Engineer: Which surface of the target does this nanobody cover? The target is Biogenesis of lysosome-related organelles complex 1 subunit 7, from Nephila pilipes.

Target sequence: MDSDYSDEDMSSSVNEVSAILSRIRDFDVSNVDNEIDHLTHFDKCLEISENLDKFIEVINQFNLTNVDYLNKKKALILELALKCSKKLNALIPSP

Starting nanobody: DVQLVESGGGLVQPGGSLRLSCAASESIFGGSAMAWYRQGPGEQRELVAVITSGGASVYADSVKGRFTISRDNAKNMVYLLMSNLRPEDTAVYYCNRKARPPWGQGTQVTVSS

Predicted structure:
């Protein structure tokens, strides 16, 4: 018995892209920036840093050529990743 | 075993260029963001650039527009192309998986006339 739900697969793919674009649009840069400023524990800081990296990888898979505000939002998210990486560096002893 | 080997440093005149290389073990490199750091004389180590596993990059303001981080996932290599070098770029440069020991020996970059 063959079951072909290619229409669901295509709809799921469109919904997935739309959900990712909404995540970018709704990402609260100011809230995350404030959270990073108040981090004091290495493990939590690493978790946030890795989550930002994963989000950046998802965003980077998109062609945002004609969506200027999303490109600007991506740049802000990249700066948060840099800030979080600097915070991680401050929480680890020097070599 | 985790191993990081930095190379490509040297003495260069202001305005010059250098390309640093970082060989990382597969256990470090796979799926991880990588970063370059530097530590100048009497200074604390500072982050220079980050590159994600998929190649997205971000730079500290002090090097933006002059330095380029890149990676070759097939060879487990990370690179830092440094252009328009200034005396303030003089430091020992280290690569690492973000914020995780151990650290390599680093590679010395000296920018002097």
């Amino acid at each position: 018995m063959d079951s072909d739900y290619s229409d669901e697969d295509m709809s799921s793919s469109v919904n997935e892209v739309s959900a990712i674009l909404s995540r970018i649009r709704d990402f609260d840069v100011s809230n995350v920036d404030n959270e990073i400023d108040h981090l004091t524990h290495f493990d939590k800081c690493l978790e946030i840093s890795e989550n930002l990296d994963k989000f950046i990888e998802v965003i980077n898979q998109f062609n945002l050529t004609n969506v200027d505000y999303l490109n600007k939002k991506k740049a802000l998210i990249l700066e948060l990743a840099l800030k979080c990486s600097k915070k991680l560096n401050a929480l680890i002893p020097s070599p | 075993d985790v191993q990081l080997v930095e190379s490509g440093g040297g003495l260069v005149q202001p305005g010059g260029s250098l390309r640093l290389s970082c060989a990382a073990s597969e256990s470090i490199f796979g799926g991880s963001a990588m970063a370059w750091y530097r530590q100048g004389p009497g200074e604390q180590r500072e982050l220079v650039a980050v590159i994600t596993s998929g190649g997205a990059s971000v730079y500290a303001d002090s090097v933006k527009g002059r330095f380029t981080i890149s990676r070759d996932n097939a060879k487990n290599m990370v690179y830092l192309l440094m252009s328009n070098l200034r005396p303030e770029d003089t430091a020992v440069y280290y690569c690492n998986r973000k914020a995780r020991p151990p650290w390599g020996q680093g590679t010395q970059v000296t920018v002097s006339s």

Analyst: A largely helical face, where the target's acidic E50, D53 and E57 lie alongside its leucines L46, L78, L82 and L88. The binder covers it with CDR2, CDR3 and part of its framework. Numbering runs sequentially along each chain, without an antibody scheme. All structures and changes in binding here are predictions, not measurements.

Engineer: What does A99L do? In CDR3, the alanine rests on target L88.

Analyst: It is expected to hurt. The mutant has no reliable pose, so crowding by the larger leucine is only a guess.

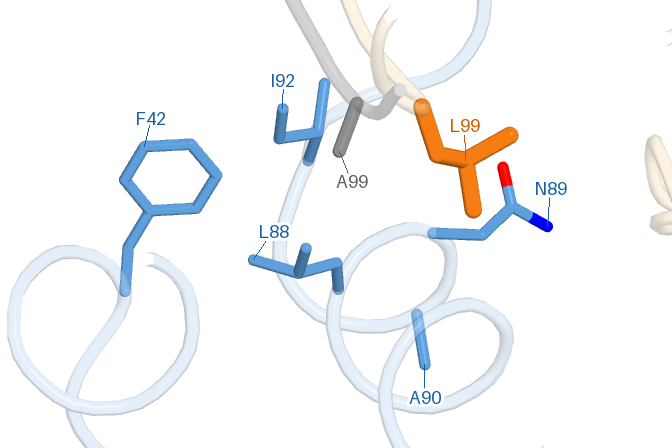
A99L is laid onto the earlier pose near target L88 and N89, with the old side chain gray, the new one orange and target residues blue. Dashes in these pictures mark polar contacts in a single prediction; a bond that most other predictions lack is treated as absent in the text.

Engineer: And A99V, at that same contact with target L88?

Analyst: Valine is also expected to hurt, and its placement is uncertain. The site may lack room for a branched side chain.

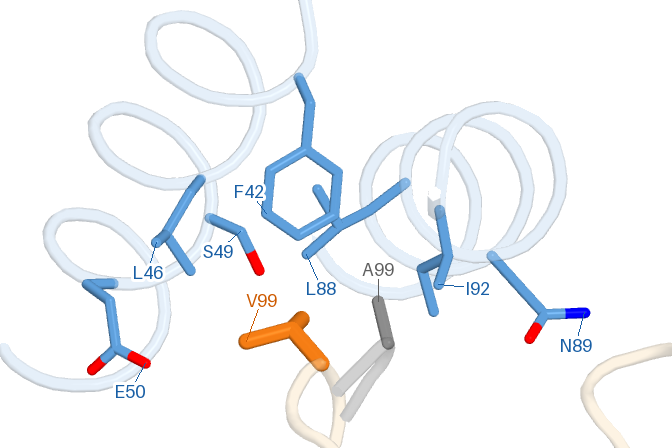
A99V is shown with target F42, L88 and I92.

Engineer: In CDR2, V58 lies against target L78 and L82. How does V58G fare?

Analyst: The mutation is expected to hurt. No dependable pose emerges, but removing the side chain probably gives up hydrophobic packing on those leucines.

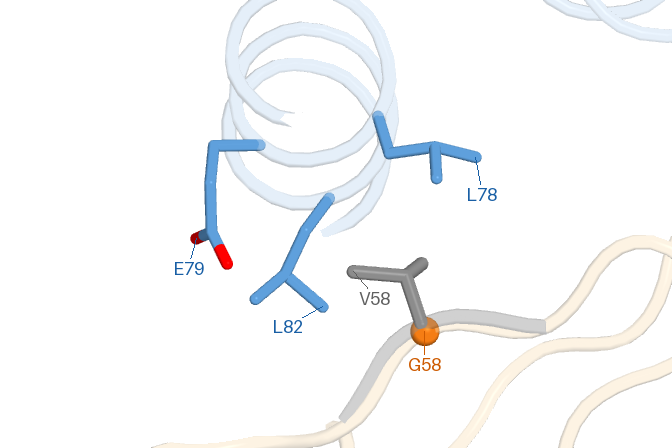
V58G is laid onto the earlier pose beside target L78, E79 and L82.

Engineer: What about S57V, where the binder's serine makes no lasting target contact?

Analyst: That is expected to hurt. The mutant cannot be placed with confidence, and the contacts offer no explanation.

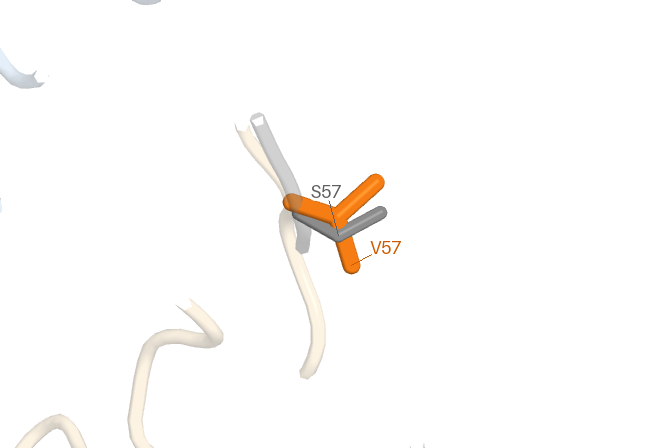
S57V is laid onto the earlier pose, with no target residue close enough to draw.

Engineer: S53R changes a CDR2 serine that grazes target E57. What happens?

Analyst: It is expected to help, and becomes the running best. Arginine still only grazes E57, while binder R45 and W103 lose their packing on target P95. Attraction to the acidic surface is conceivable, but the contacts do not explain the gain.

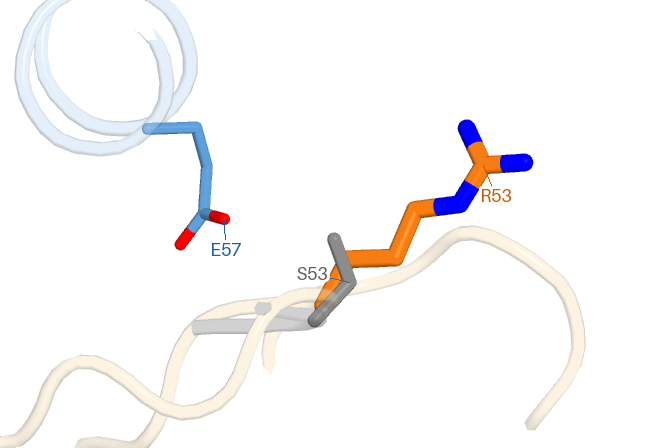
S53R is shown with target E57.

Engineer: And A56S? This CDR2 alanine lightly touches target I56 and N60.

Analyst: Serine is expected to help, so it joins S53R in the running best. It hydrogen-bonds to target N60 and K74 and sits against L78. A small hydroxyl probably suits this polar edge of the leucine patch.

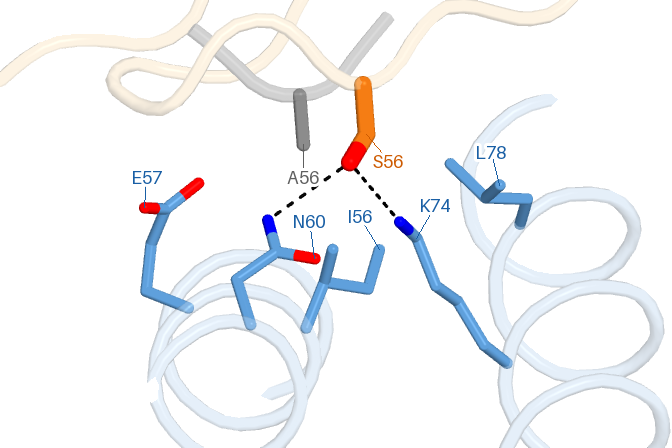
A56S appears among target I56, N60, K74 and L78.

Engineer: What about T52H+K98D? Binder T52 touches target I56 and hydrogen-bonds to E57. In CDR3, K98 hydrogen-bonds to target S49 and forms a salt bridge with D53.

Analyst: Together they are expected to hurt badly. The histidine hydrogen-bonds to target D53 and keeps I56, while the aspartate only packs against target L46. Binder R53 gains a salt bridge to target E57, but binder G54 loses its backbone bond there. Reversing a charge beside an acidic patch is a plausible cause, though neither mutation is isolated.

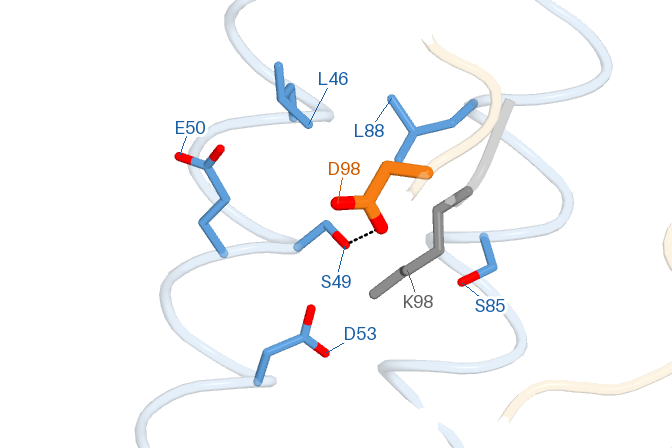
K98D is shown with target L46, S49, E50 and D53.

Engineer: How about S57R+A99G? Binder S57 now brushes target L78, and binder A99 rests on target L88 and I92.

Analyst: This pair is expected to hurt greatly, and yields no trustworthy pose. Glycine may sacrifice packing and loosen CDR3, but the arginine could also be responsible.

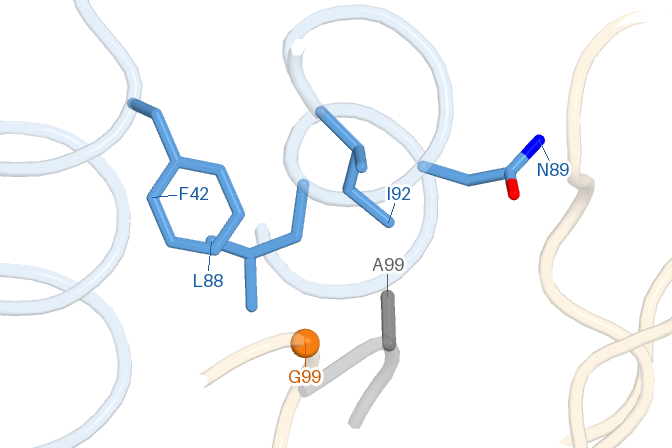
A99G is shown near target F42, L88, N89 and I92.

Engineer: What does T52W do to the CDR2 threonine's hold on target I56 and E57?

Analyst: It is expected to help, and is carried forward. Tryptophan hydrogen-bonds to target D53 and spreads over D53, I56, E57, L78 and A81. Binder S32 gains a hydrogen bond to target E57, although binder A99 leaves target L88. The indole likely suits a spot where acidic and hydrophobic surfaces meet, offering both an NH donor and a broad ring.

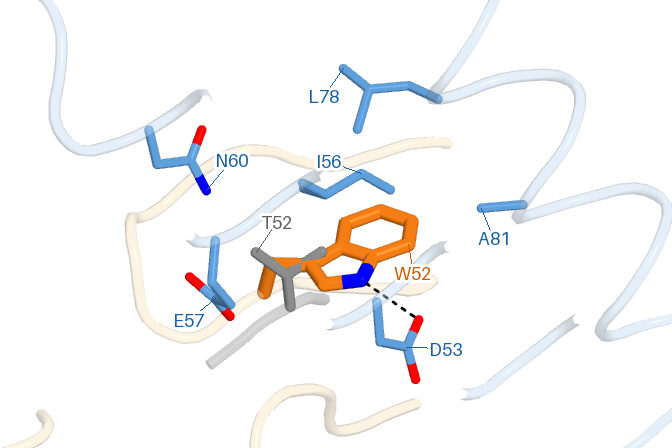
T52W appears with target D53, I56, E57, L78 and A81.

Engineer: And A33N+W52N? That replaces the tryptophan, along with a CDR1 alanine just touching target D53.

Analyst: The combination is expected to hurt severely. Its pose is unresolved. Losing the ring's packing seems a likely cause, but the effect of A33N cannot be separated.

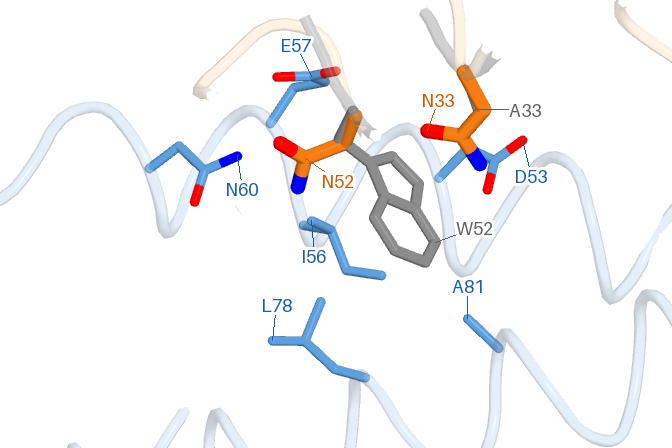
A33N+W52N is laid onto the earlier pose near target D53, I56 and L78.

Engineer: What if V58F replaces the valine lying on target L78 and L82?

Analyst: Phenylalanine is expected to hurt a great deal. There is no reliable pose to inspect, but since glycine also fares poorly, the site may need a side chain of about valine's size.

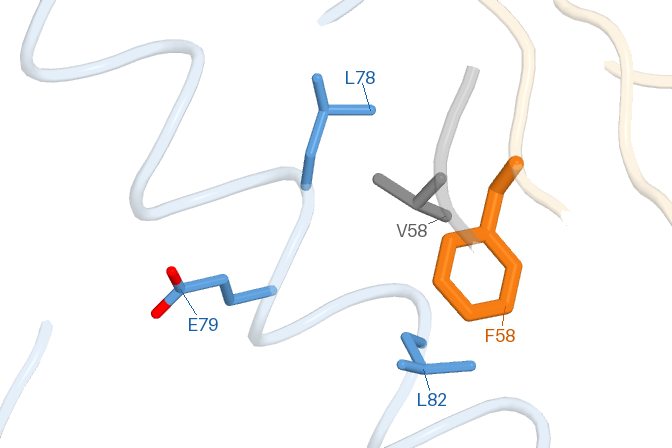
V58F is shown beside target L78, E79 and L82.

Engineer: How does S57T fare? In the running best, that serine has no stable target contact.

Analyst: Little change is expected, so serine stays. Threonine skims target L78, and binder S32 loses its hydrogen bond to target E57. Given the valine result, keeping a hydroxyl may matter to the loop itself.

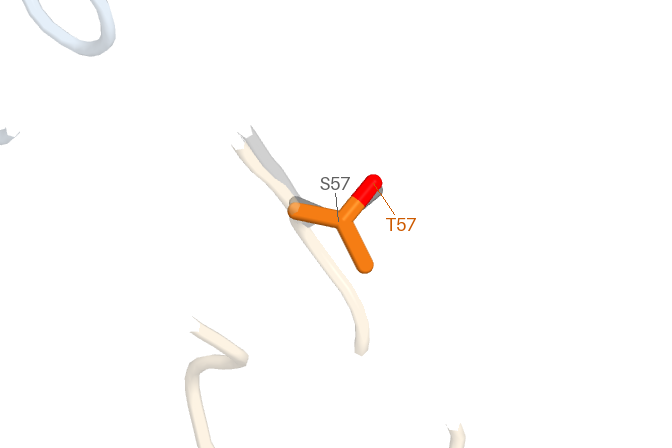
S57T is shown with no target residue close enough to draw.

Engineer: And V58P, at the valine's contact with target L78 and L82?

Analyst: It is expected to hurt sharply. Proline keeps L82 but loses L78. Also gone are binder K64's salt bridge to target E79 and binder S32's bond to target E57. Proline probably covers the leucines less well and may distort the backbone.

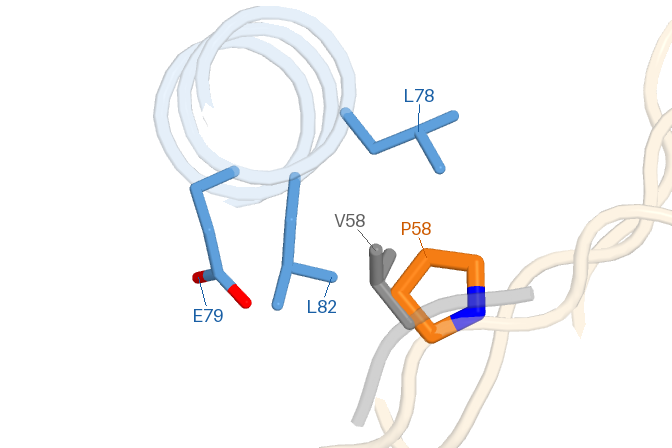
V58P appears with target L78, E79 and L82.

Engineer: Binder S56 hydrogen-bonds to target N60 and K74 and touches L78. What does S56R do?

Analyst: Arginine is expected to hurt a lot. It retains N60 and L78 but brings a positive charge close to target K74. Framework contacts shift too, with binder R45 gaining target P93 and P95, and binder K64 losing target E79. Repulsion and bulk likely disturb a site that serine fits.

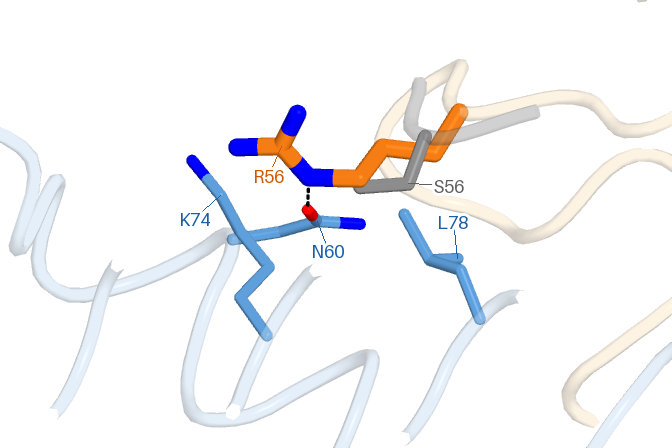
S56R is shown with target N60, K74 and L78.

Engineer: What about Y59L, where the CDR2 tyrosine only brushes target L82?

Analyst: The swap is expected to be neutral and is not kept. Leucine brushes L82 just as lightly, suggesting a peripheral position.

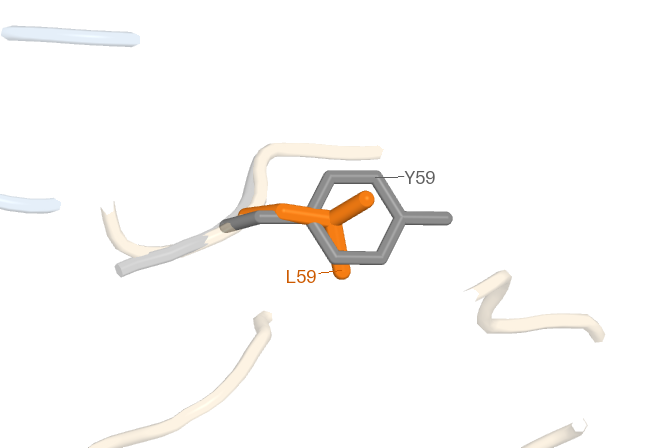
Y59L is shown with no target residue near enough to draw.

Engineer: And R53N? The binder's arginine now has a backbone hydrogen bond with target E57.

Analyst: No real difference is expected, and arginine remains. Asparagine keeps that bond, though binder S32 loses its own to E57. Positive charge therefore seems unnecessary here, which weakens the electrostatic explanation for S53R.

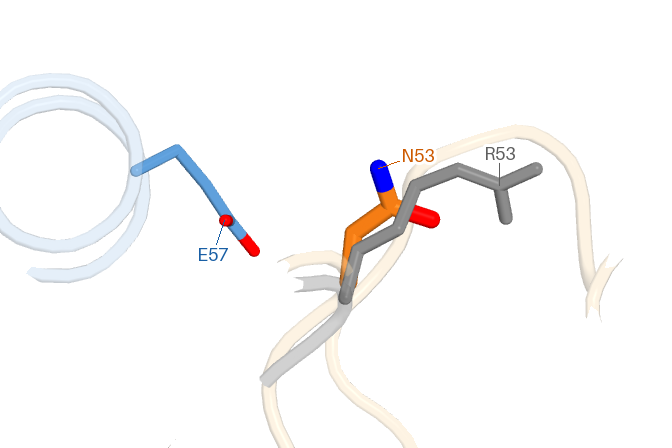
R53N is shown beside target E57.

Engineer: How does W52Q fare? The tryptophan spans target D53, I56, E57, L78 and A81.

Analyst: Glutamine is expected to hurt badly. It still hydrogen-bonds to target D53 but packs only against I56, and binder S32 and K98 lose bonds to target E57 and S85, respectively. This suggests that tryptophan's broad packing matters beyond its hydrogen bond.

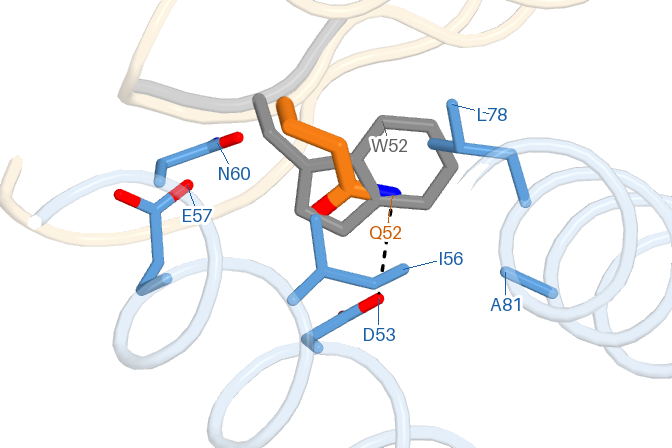
W52Q appears among target D53, I56, E57, L78 and A81.

Engineer: What about A33S+R100L? Binder A33 grazes target D53, while R100 in CDR3 lies on target L46 and forms a salt bridge with E50.

Analyst: The pair is expected to help, and becomes the running best. The serine hydrogen-bonds to target D53, and the leucine settles against target F42. Binder R97 takes over the bridge to target E50, while binder K98 gains target L46 but loses its bond to S85. Both polar and hydrophobic contacts may contribute, so neither mutation gets sole credit.

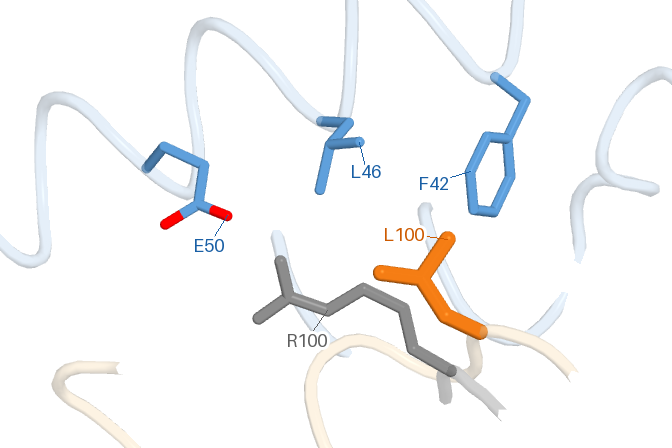
R100L is shown with target F42, L46 and E50.

Engineer: Which design comes out best overall?

Analyst: The one carrying A33S+T52W+S53R+A56S+R100L. It is predicted to bind far better than the start, with a confidently modelled interface.

Final sequence: DVQLVESGGGLVQPGGSLRLSCAASESIFGGSSMAWYRQGPGEQRELVAVIWRGGSSVYADSVKGRFTISRDNAKNMVYLLMSNLRPEDTAVYYCNRKALPPWGQGTQVTVSS

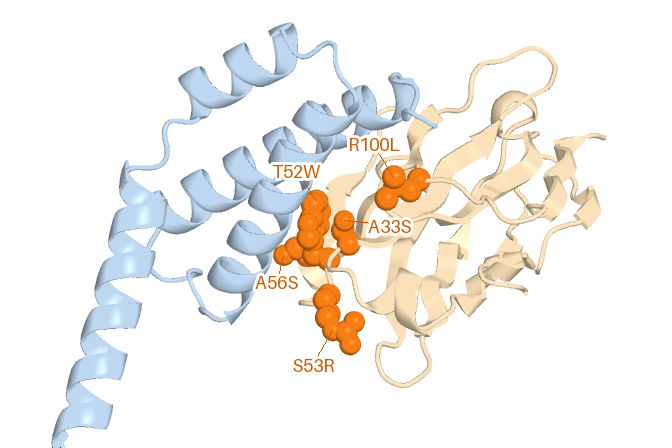
The whole final complex shows the target in pale blue and the binder in pale orange, with side chains that differ from the start as orange spheres.

Engineer: What does this target want from a binder?

Analyst: The predictions favor hydrogen-bond donors and positive partners along its acidic stretch, with closely fitted hydrophobic packing beside them. In CDR2, that means tryptophan at 52 reaching from target D53 to L78, a small polar serine at 56 by target N60, and valine at 58 on target L78 and L82. Binder positions 53 and 59 look more tolerant.

In CDR3, they favor keeping K98 against target D53 and alanine at 99. Binder S33 and L100 are supported as a pair, with binder R97 meeting target E50. Framework Y37, R45 and L47 cover the target from L82 to N89, though no mutant tests them.

The predictions argue against shrinking binder 52 to glutamine, placing arginine near target K74, putting valine at binder 57, branching at 99, or using glycine, phenylalanine or proline at 58. An acid at binder 98 also looks risky, although that evidence comes only from a double mutant.